Student: The target is a DUF4262 domain-containing protein from Pseudonocardiaceae.

Target sequence: MADGYPDLRIDRYVTVVQGDQHHQARLRGWLDGHDGTRPIYRLELLTSQGTYGGPYTATGPDMFEALVRLRRQLEPEGLRIAIQGSRRDAYPSGMARDMGGGERVYVLRPGRTARRDDLVDTFAEAPPDQLATVDEQRTFWEAWLKEADKA

Starting minibinder, our first template: SRERARRIKRELFEEFRRRARALGFDDEEEIDDFFIVMMDLYIRPNPEEVENNEELLREIYRRVFRGYVREQRRR

Co-folded model of the target and the binder:
Amino acid sequence: MADGYPDLRIDRYVTVVQGDQHHQARLRGWLDGHDGTRPIYRLELLTSQGTYGGPYTATGPDMFEALVRLRRQLEPEGLRIAIQGSRRDAYPSGMARDMGGGERVYVLRPGRTARRDDLVDTFAEAPPDQLATVDEQRTFWEAWLKEADKA
Amino acid sequence: SRERARRIKRELFEEFRRRARALGFDDEEEIDDFFIVMMDLYIRPNPEEVENNEELLREIYRRVFRGYVREQRRR
């Protein structure tokens, strides 16, 4: 199994939240080739929860987009991944996507400029009470951008 | 264009890494984070202008690199 895998960029246990219940799942991530010049990043969540019992998987041009697509599959089943990339107030800039591969996100504060200290590992653990849906997260980012443009 | 600007940014990122390492700075996470954050700060106010002006993008890069070296030498 491991000898047949590409080199994993992400291989860690993460907390998956379902209502008041928490359980550990295995999150794997790797560069799964290219479509022309565009990278194909893949995420795989191995969990005992969810429809069909199989792993959830998604791809994207960076790890954050792959995570967004993974989260869109999990949300209808009430499953959330307790990591920094799933926080309401976390988002990657275009530079973080393009140059950082989506593996770094800013934790944003309203009305404040993003700083180097705000940049964190997308896949590092986060408190469950800070999680949000994909759409709530995007709304927070868009509001933050609008306020930053006025500064 | 967006695609051309993205390609140039990637080239500059690799140059940033190479030049930082050549000067003896080898904390890769710090190098990458500094580049990302400082480029964001200069680009975000007018991203469309940067996408259409390669000279501006390269000028921003030069400022970012000089800033990195200056900060590292204070240590």

The structures are models, and every effect on binding is predicted from them rather than measured.

What does D33E+I36E+R44L do to the binder?

Tutor: It makes a poorer predicted binder, so the template stays. All three swaps lie in helix 2. In the template, D33 forms a salt bridge with target R104 and rests against L119, I36 sits on target M95 and A96, and R44 leans on target W144. The mutant docks differently: E33 and E36 only graze target R116, and L44 finds no lasting partner. Putting a charge at position 36, against a nonpolar patch, is a plausible cause, but the other swaps could share the blame.

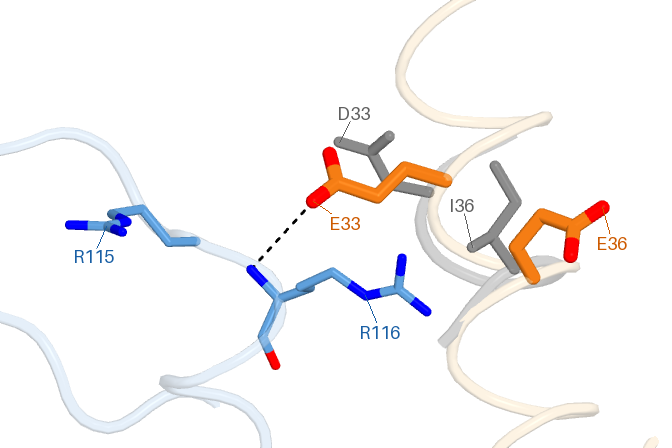
I36E and D33E near target R115 and R116, with the old binder laid onto the new pose; old side chains are gray, new ones orange and target residues blue. Each close-up shows one of several predicted models, with close polar atoms joined by dashes; the text follows the consensus of the predictions, so the two can differ.

Student: What about R63K?

Tutor: This mutant is a poorer predicted binder than the template. R63, in binder helix 4, has no regular contact with the target, yet with lysine there the binder cannot be placed reliably. The positive charge is preserved, and the contacts do not explain the loss.

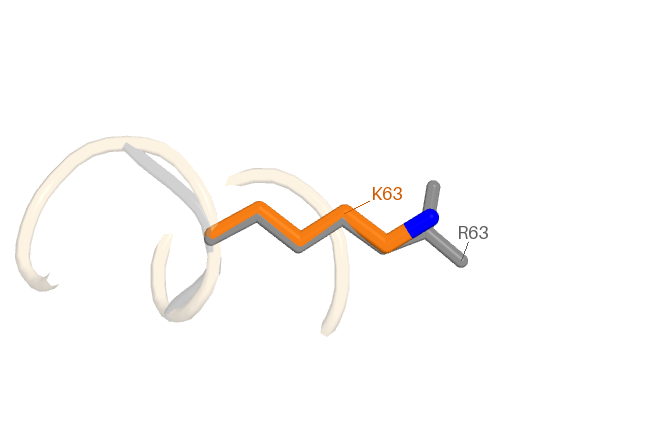
R63K, overlaid on the template's pose, with no target residue close enough to draw.

Student: How does K9R+D33E+M39F fare?

Tutor: It is a far poorer predicted binder. In the template, K9 in helix 1 lies along target M95 and M99, while in helix 2, M39 also touches target M95 and D33 pairs with target R104. The mutant has no dependable binding position. Each swap enlarges a side chain, so crowding around the target methionines is possible, though no single swap can be blamed.

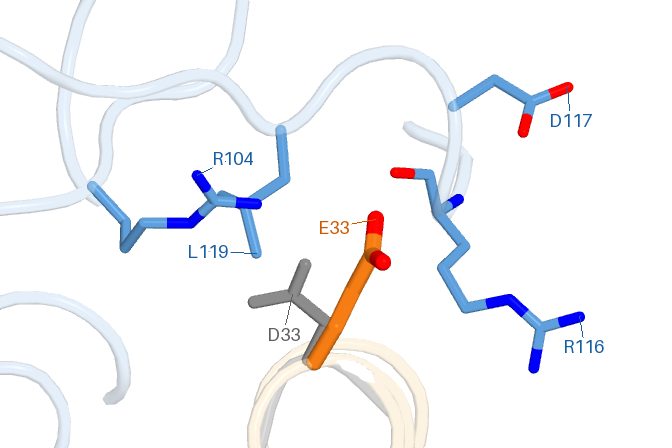
D33E, overlaid on the template's pose, with target R104, R116, D117 and L119.

Student: And Q72M?

Tutor: The result is a much poorer predicted binder. Q72 sits in binder helix 4 without a steady target partner, and replacing its polar amide with nonpolar methionine leaves the docking uncertain. No direct contact accounts for that.

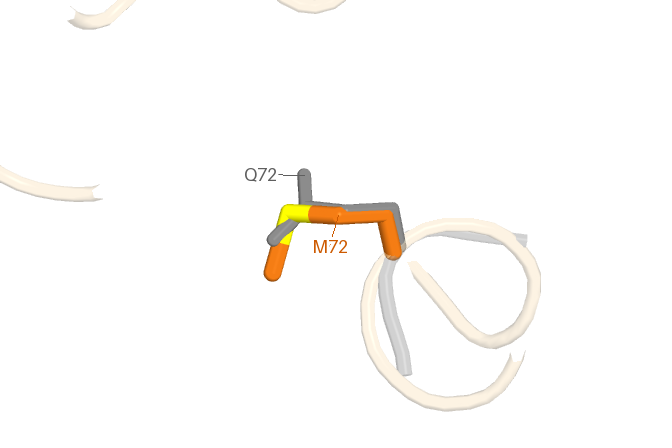
Q72M, overlaid on the template's pose, with no target residue in drawing range.

Student: What happens with R6Q+K9H+E71D?

Tutor: That gives a far poorer predicted binder. In the template's helix 1, R6 forms a salt bridge with target D98 and K9 covers target M95 and M99. In helix 4, E71 pairs with target R116. The mutant settles into no clear pose. Glutamine removes a charge, histidine replaces a long flexible chain with a ring, and aspartate shortens the acid's reach. Any of these could contribute.

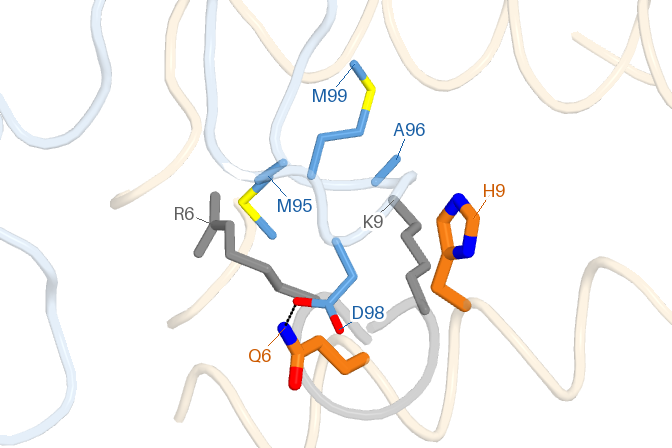
R6Q and K9H with target M95, A96, D98 and M99.

Student: What does R10Q do?

Tutor: It makes the design a poorer predicted binder. R10, in binder helix 1, donates a hydrogen bond to the backbone of target D98 and lies against M99. With glutamine, the binder's placement becomes unreliable. Glutamine can donate hydrogen bonds too, but it is shorter and neutral, so it may not manage both jobs.

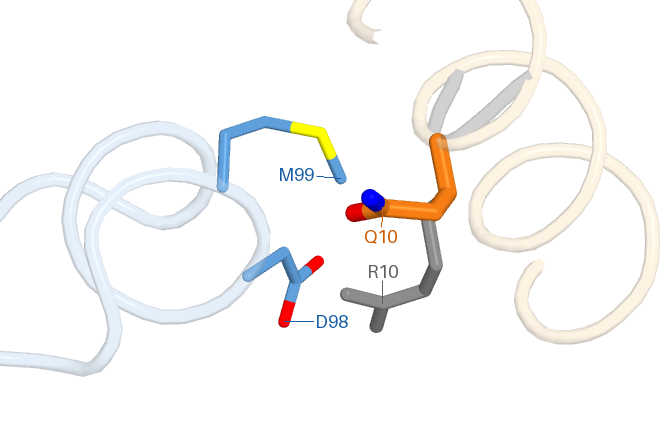
R10Q, overlaid on the template's pose, with target D98 and M99.

Student: How about reversing a charge with R63E?

Tutor: This is a much poorer predicted binder. Binder R63 has no steady target contact to lose, but the mutant lacks a convincing pose. Since lysine also does worse here, charge alone is an unlikely explanation. Arginine might support the binder's own fold, although the interface cannot show that.

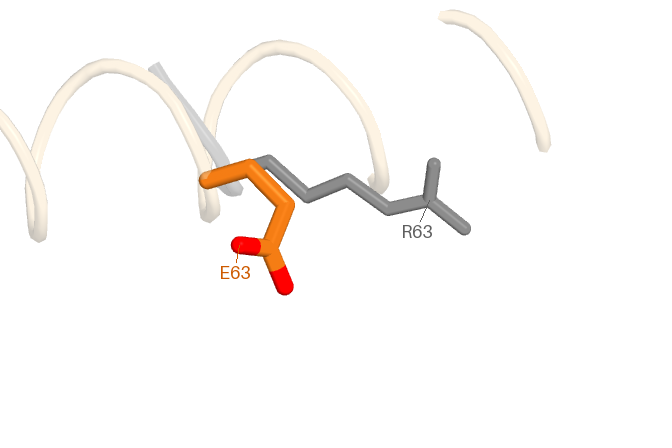
R63E, with no target residue near enough to draw.

Student: What comes of F34Y?

Tutor: A far poorer predicted binder. The ring of F34, in binder helix 2, lies against target R116, and the tyrosine mutant cannot be docked with any certainty. The only addition is a hydroxyl, which may lack room or a hydrogen-bonding partner there.

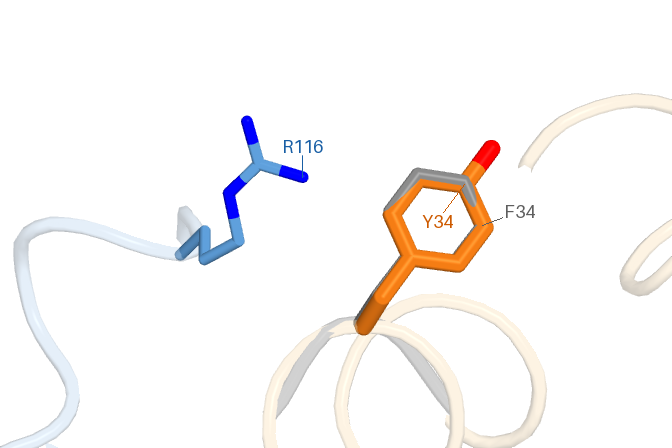
F34Y, overlaid on the template's pose, with target R116.

Student: And E29D?

Tutor: It is about as good a predicted binder as the template, which stays unchanged. E29, in binder helix 2, touches target R104 and forms a salt bridge with it, whereas the shorter aspartate keeps no steady contact. That bridge seems dispensable, perhaps because binder D33 also pairs with target R104 in the template.

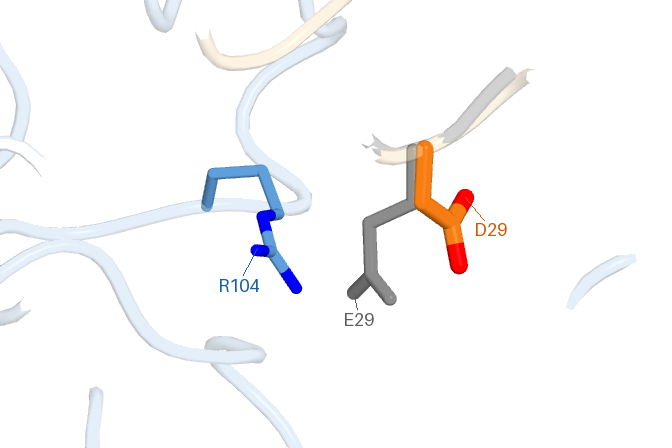
E29D with target R104.

Student: How does F13H turn out?

Tutor: The mutant is a poorer predicted binder. F13, in binder helix 1, rests on target M99, and with histidine there no reliable pose emerges. Methionine packs well against a nonpolar aromatic ring, so the smaller, more polar histidine probably makes a less suitable cover.

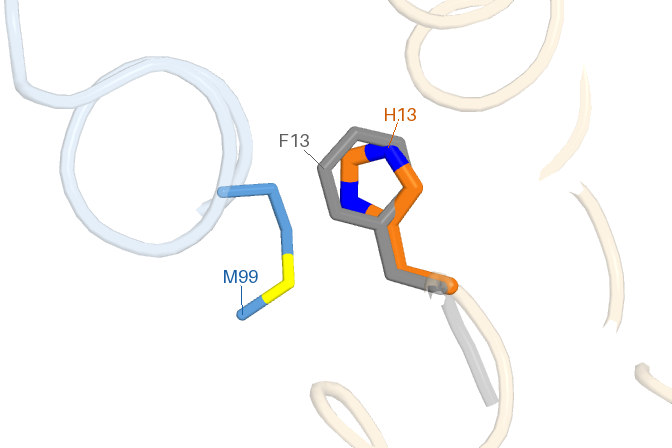
F13H, overlaid on the template's pose, with target M99.

Student: What does E15R give?

Tutor: It gives a better predicted binder, which becomes the template. Position 15, in binder helix 1, has no lasting target contact with either side chain. Elsewhere, binder L41 now touches target A114 and R115, and binder R75 is no longer close to the like charge of target R116. Meanwhile binder V37 loses its packing against target Y106, as does binder D40 against target M95. Less repulsion might help, but any effect of the swap appears indirect.

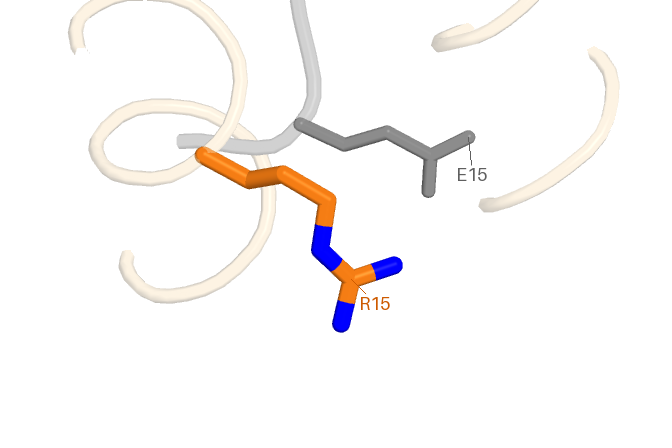
E15R, with no target residue close enough to draw.

Student: What about D33E on this template?

Tutor: That is a poorer predicted binder. Binder D33 pairs with target R104 and touches L119. The longer glutamate still touches target L119, but its salt bridge moves to R116. Binder D40 regains its contact with target M95, while binder I36 loses its own and E29 stops resting on target R104. The change of partner may ease helix 2 out of its best packing.

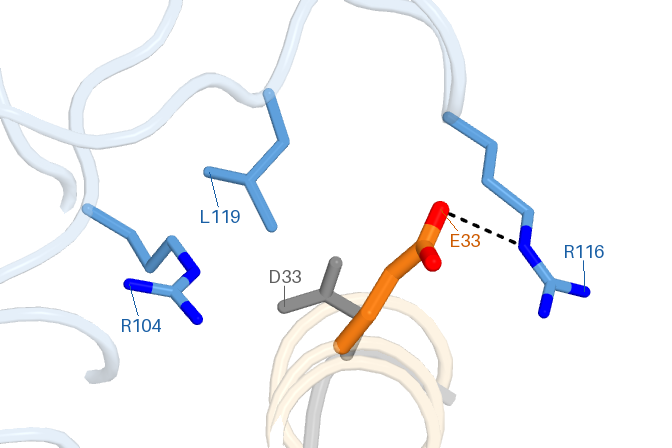
D33E with target R104, R116 and L119.

Student: And E3D+R6V+E29R?

Tutor: Together they make a far poorer predicted binder. In helix 1, E3 only brushes target T37 and R38, and D3 brushes just T37. R6 bridges to target D98, despite lying near the like charge of R38, whereas valine hardly reaches D98. In helix 2, E29R trades the salt bridge to target R104 for a positive side chain that skims R104 and L119. The pose shifts, and binder F35 and I36 come off target M95. Losing both charge pairs is a likely cause, though the swaps cannot be separated.

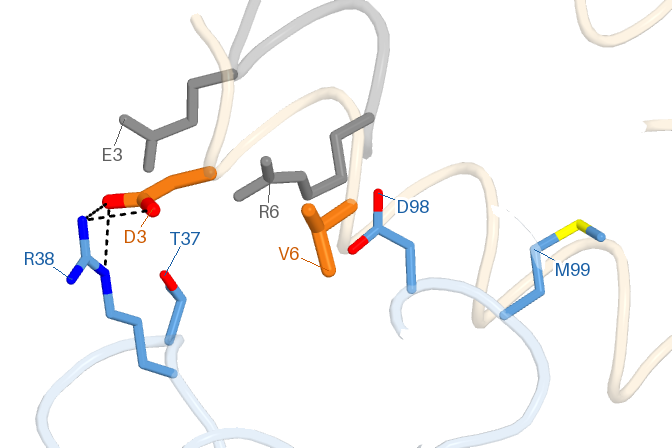
R6V and E3D with target T37, R38, D98 and M99.

Student: How does D33E+R44L+Q72M fare?

Tutor: It is a better predicted binder, and all three swaps join R15 in the template. R44 has no steady contact in the outgoing template, but L44 nestles against target S93, W141 and W144. E33 keeps the contact with target L119 without the bridge to R104, and position 72 still has no regular partner. Binder K9 and D40 gain packing against target M95, and I36 against target M99. Binder L41 leaves target A114 and R115, and E29 no longer rests on target R104.

Leucine against tryptophan rings is an appealing explanation, especially as D33E and Q72M each do worse alone. Still, R44L is not isolated, and it also appears in the poorer mutant carrying I36E, so the gain belongs to the combination.

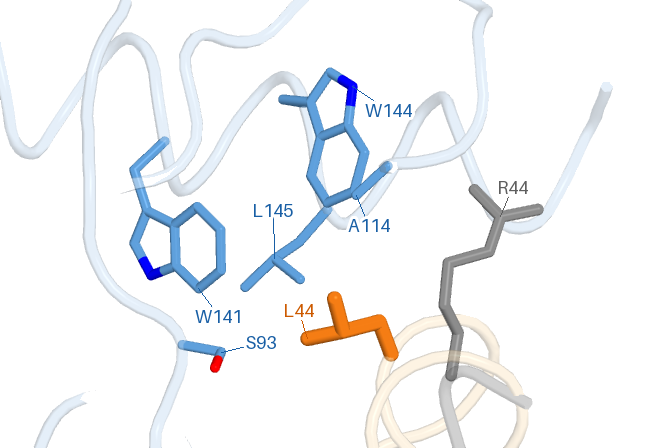
R44L with target S93, A114, W141, W144 and L145, the old binder laid onto the new pose.

Student: What does R15E do?

Tutor: Restoring the original glutamate yields a better predicted binder, and the swap is kept. Neither side chain at this helix 1 position holds a target contact. The opposite swap helps in the starting design, so the preference seems to depend on the rest of the binder, in a way the contacts do not explain.

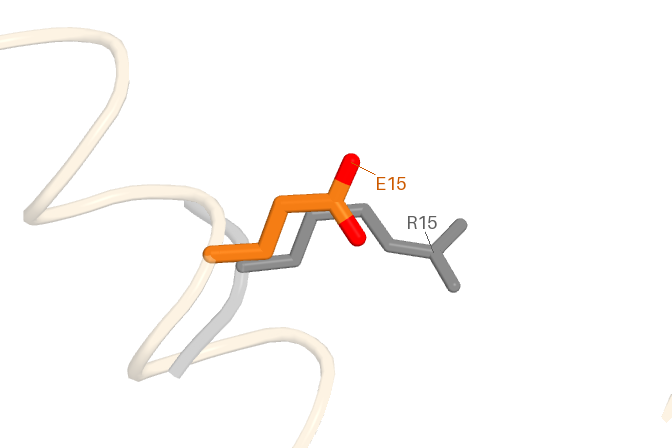
R15E, with no target residue in drawing range.

Student: And R10L?

Tutor: This one is a much poorer predicted binder. In the template, R10 still hydrogen-bonds to the backbone of target D98 and lies on M99, while the mutant has no trustworthy pose. Leucine could suit a methionine, but its side chain cannot donate a hydrogen bond. With glutamine also doing worse, the position appears to need both arginine's reach and its polar tip.

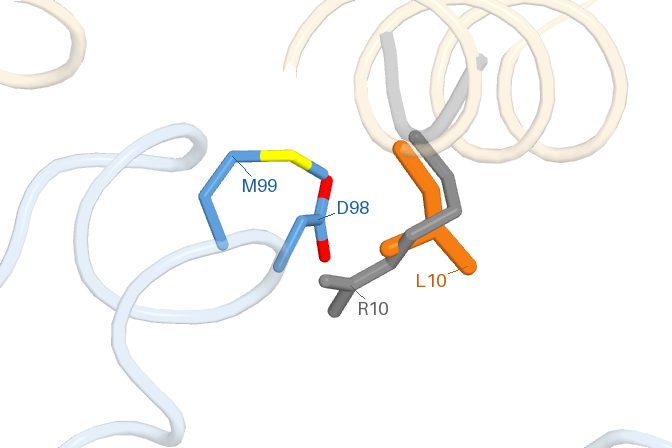
R10L, overlaid on the template's pose, with target D98 and M99.

Student: Which design comes out best overall?

Tutor: The template after R15E, a far better predicted binder than the start, with a confidently modeled interface. Its net change is D33E+R44L+Q72M.

Final sequence: SRERARRIKRELFEEFRRRARALGFDDEEEIDEFFIVMMDLYILPNPEEVENNEELLREIYRRVFRGYVREMRRR

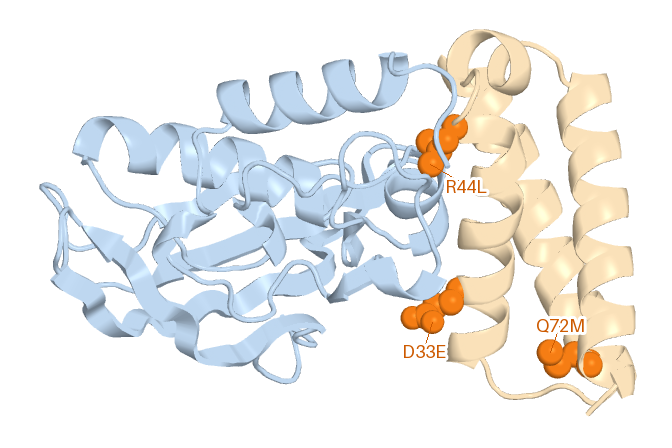
The whole final complex, with the target pale blue, the binder pale orange and the side chains that differ from the start as orange spheres.

Student: So what does this target want from a binder?

Tutor: The predictions favor nonpolar cover for target M95 and M99, supplied by binder F13, F35, I36, M39 and I43. In the best combination, leucine at binder position 44 extends that packing to target S93 and W144, and V37 rests on target R116.

Around this patch, they favor long, positive side chains at binder positions 6, 9 and 10, facing target D98, with the clearest case for arginine at 10. Helix 2 supplies the acids: D40 hydrogen-bonds to target S93 and Y106, and both E29 and E33 pair with target R104 in the final model. Position 29 tolerates aspartate, while glutamate at 33 is favored only in combination.

The predictions argue against glutamine or leucine at binder position 10, more polar rings at 13 or 34, and replacing R63. Less certainly, because those swaps come in groups, they discourage a charge at 36 and removing the charge pairs at 6 and 29 together. Positions without steady target contacts, such as 15 and 72, also change predicted binding, so a swap is best judged on the template that will carry it.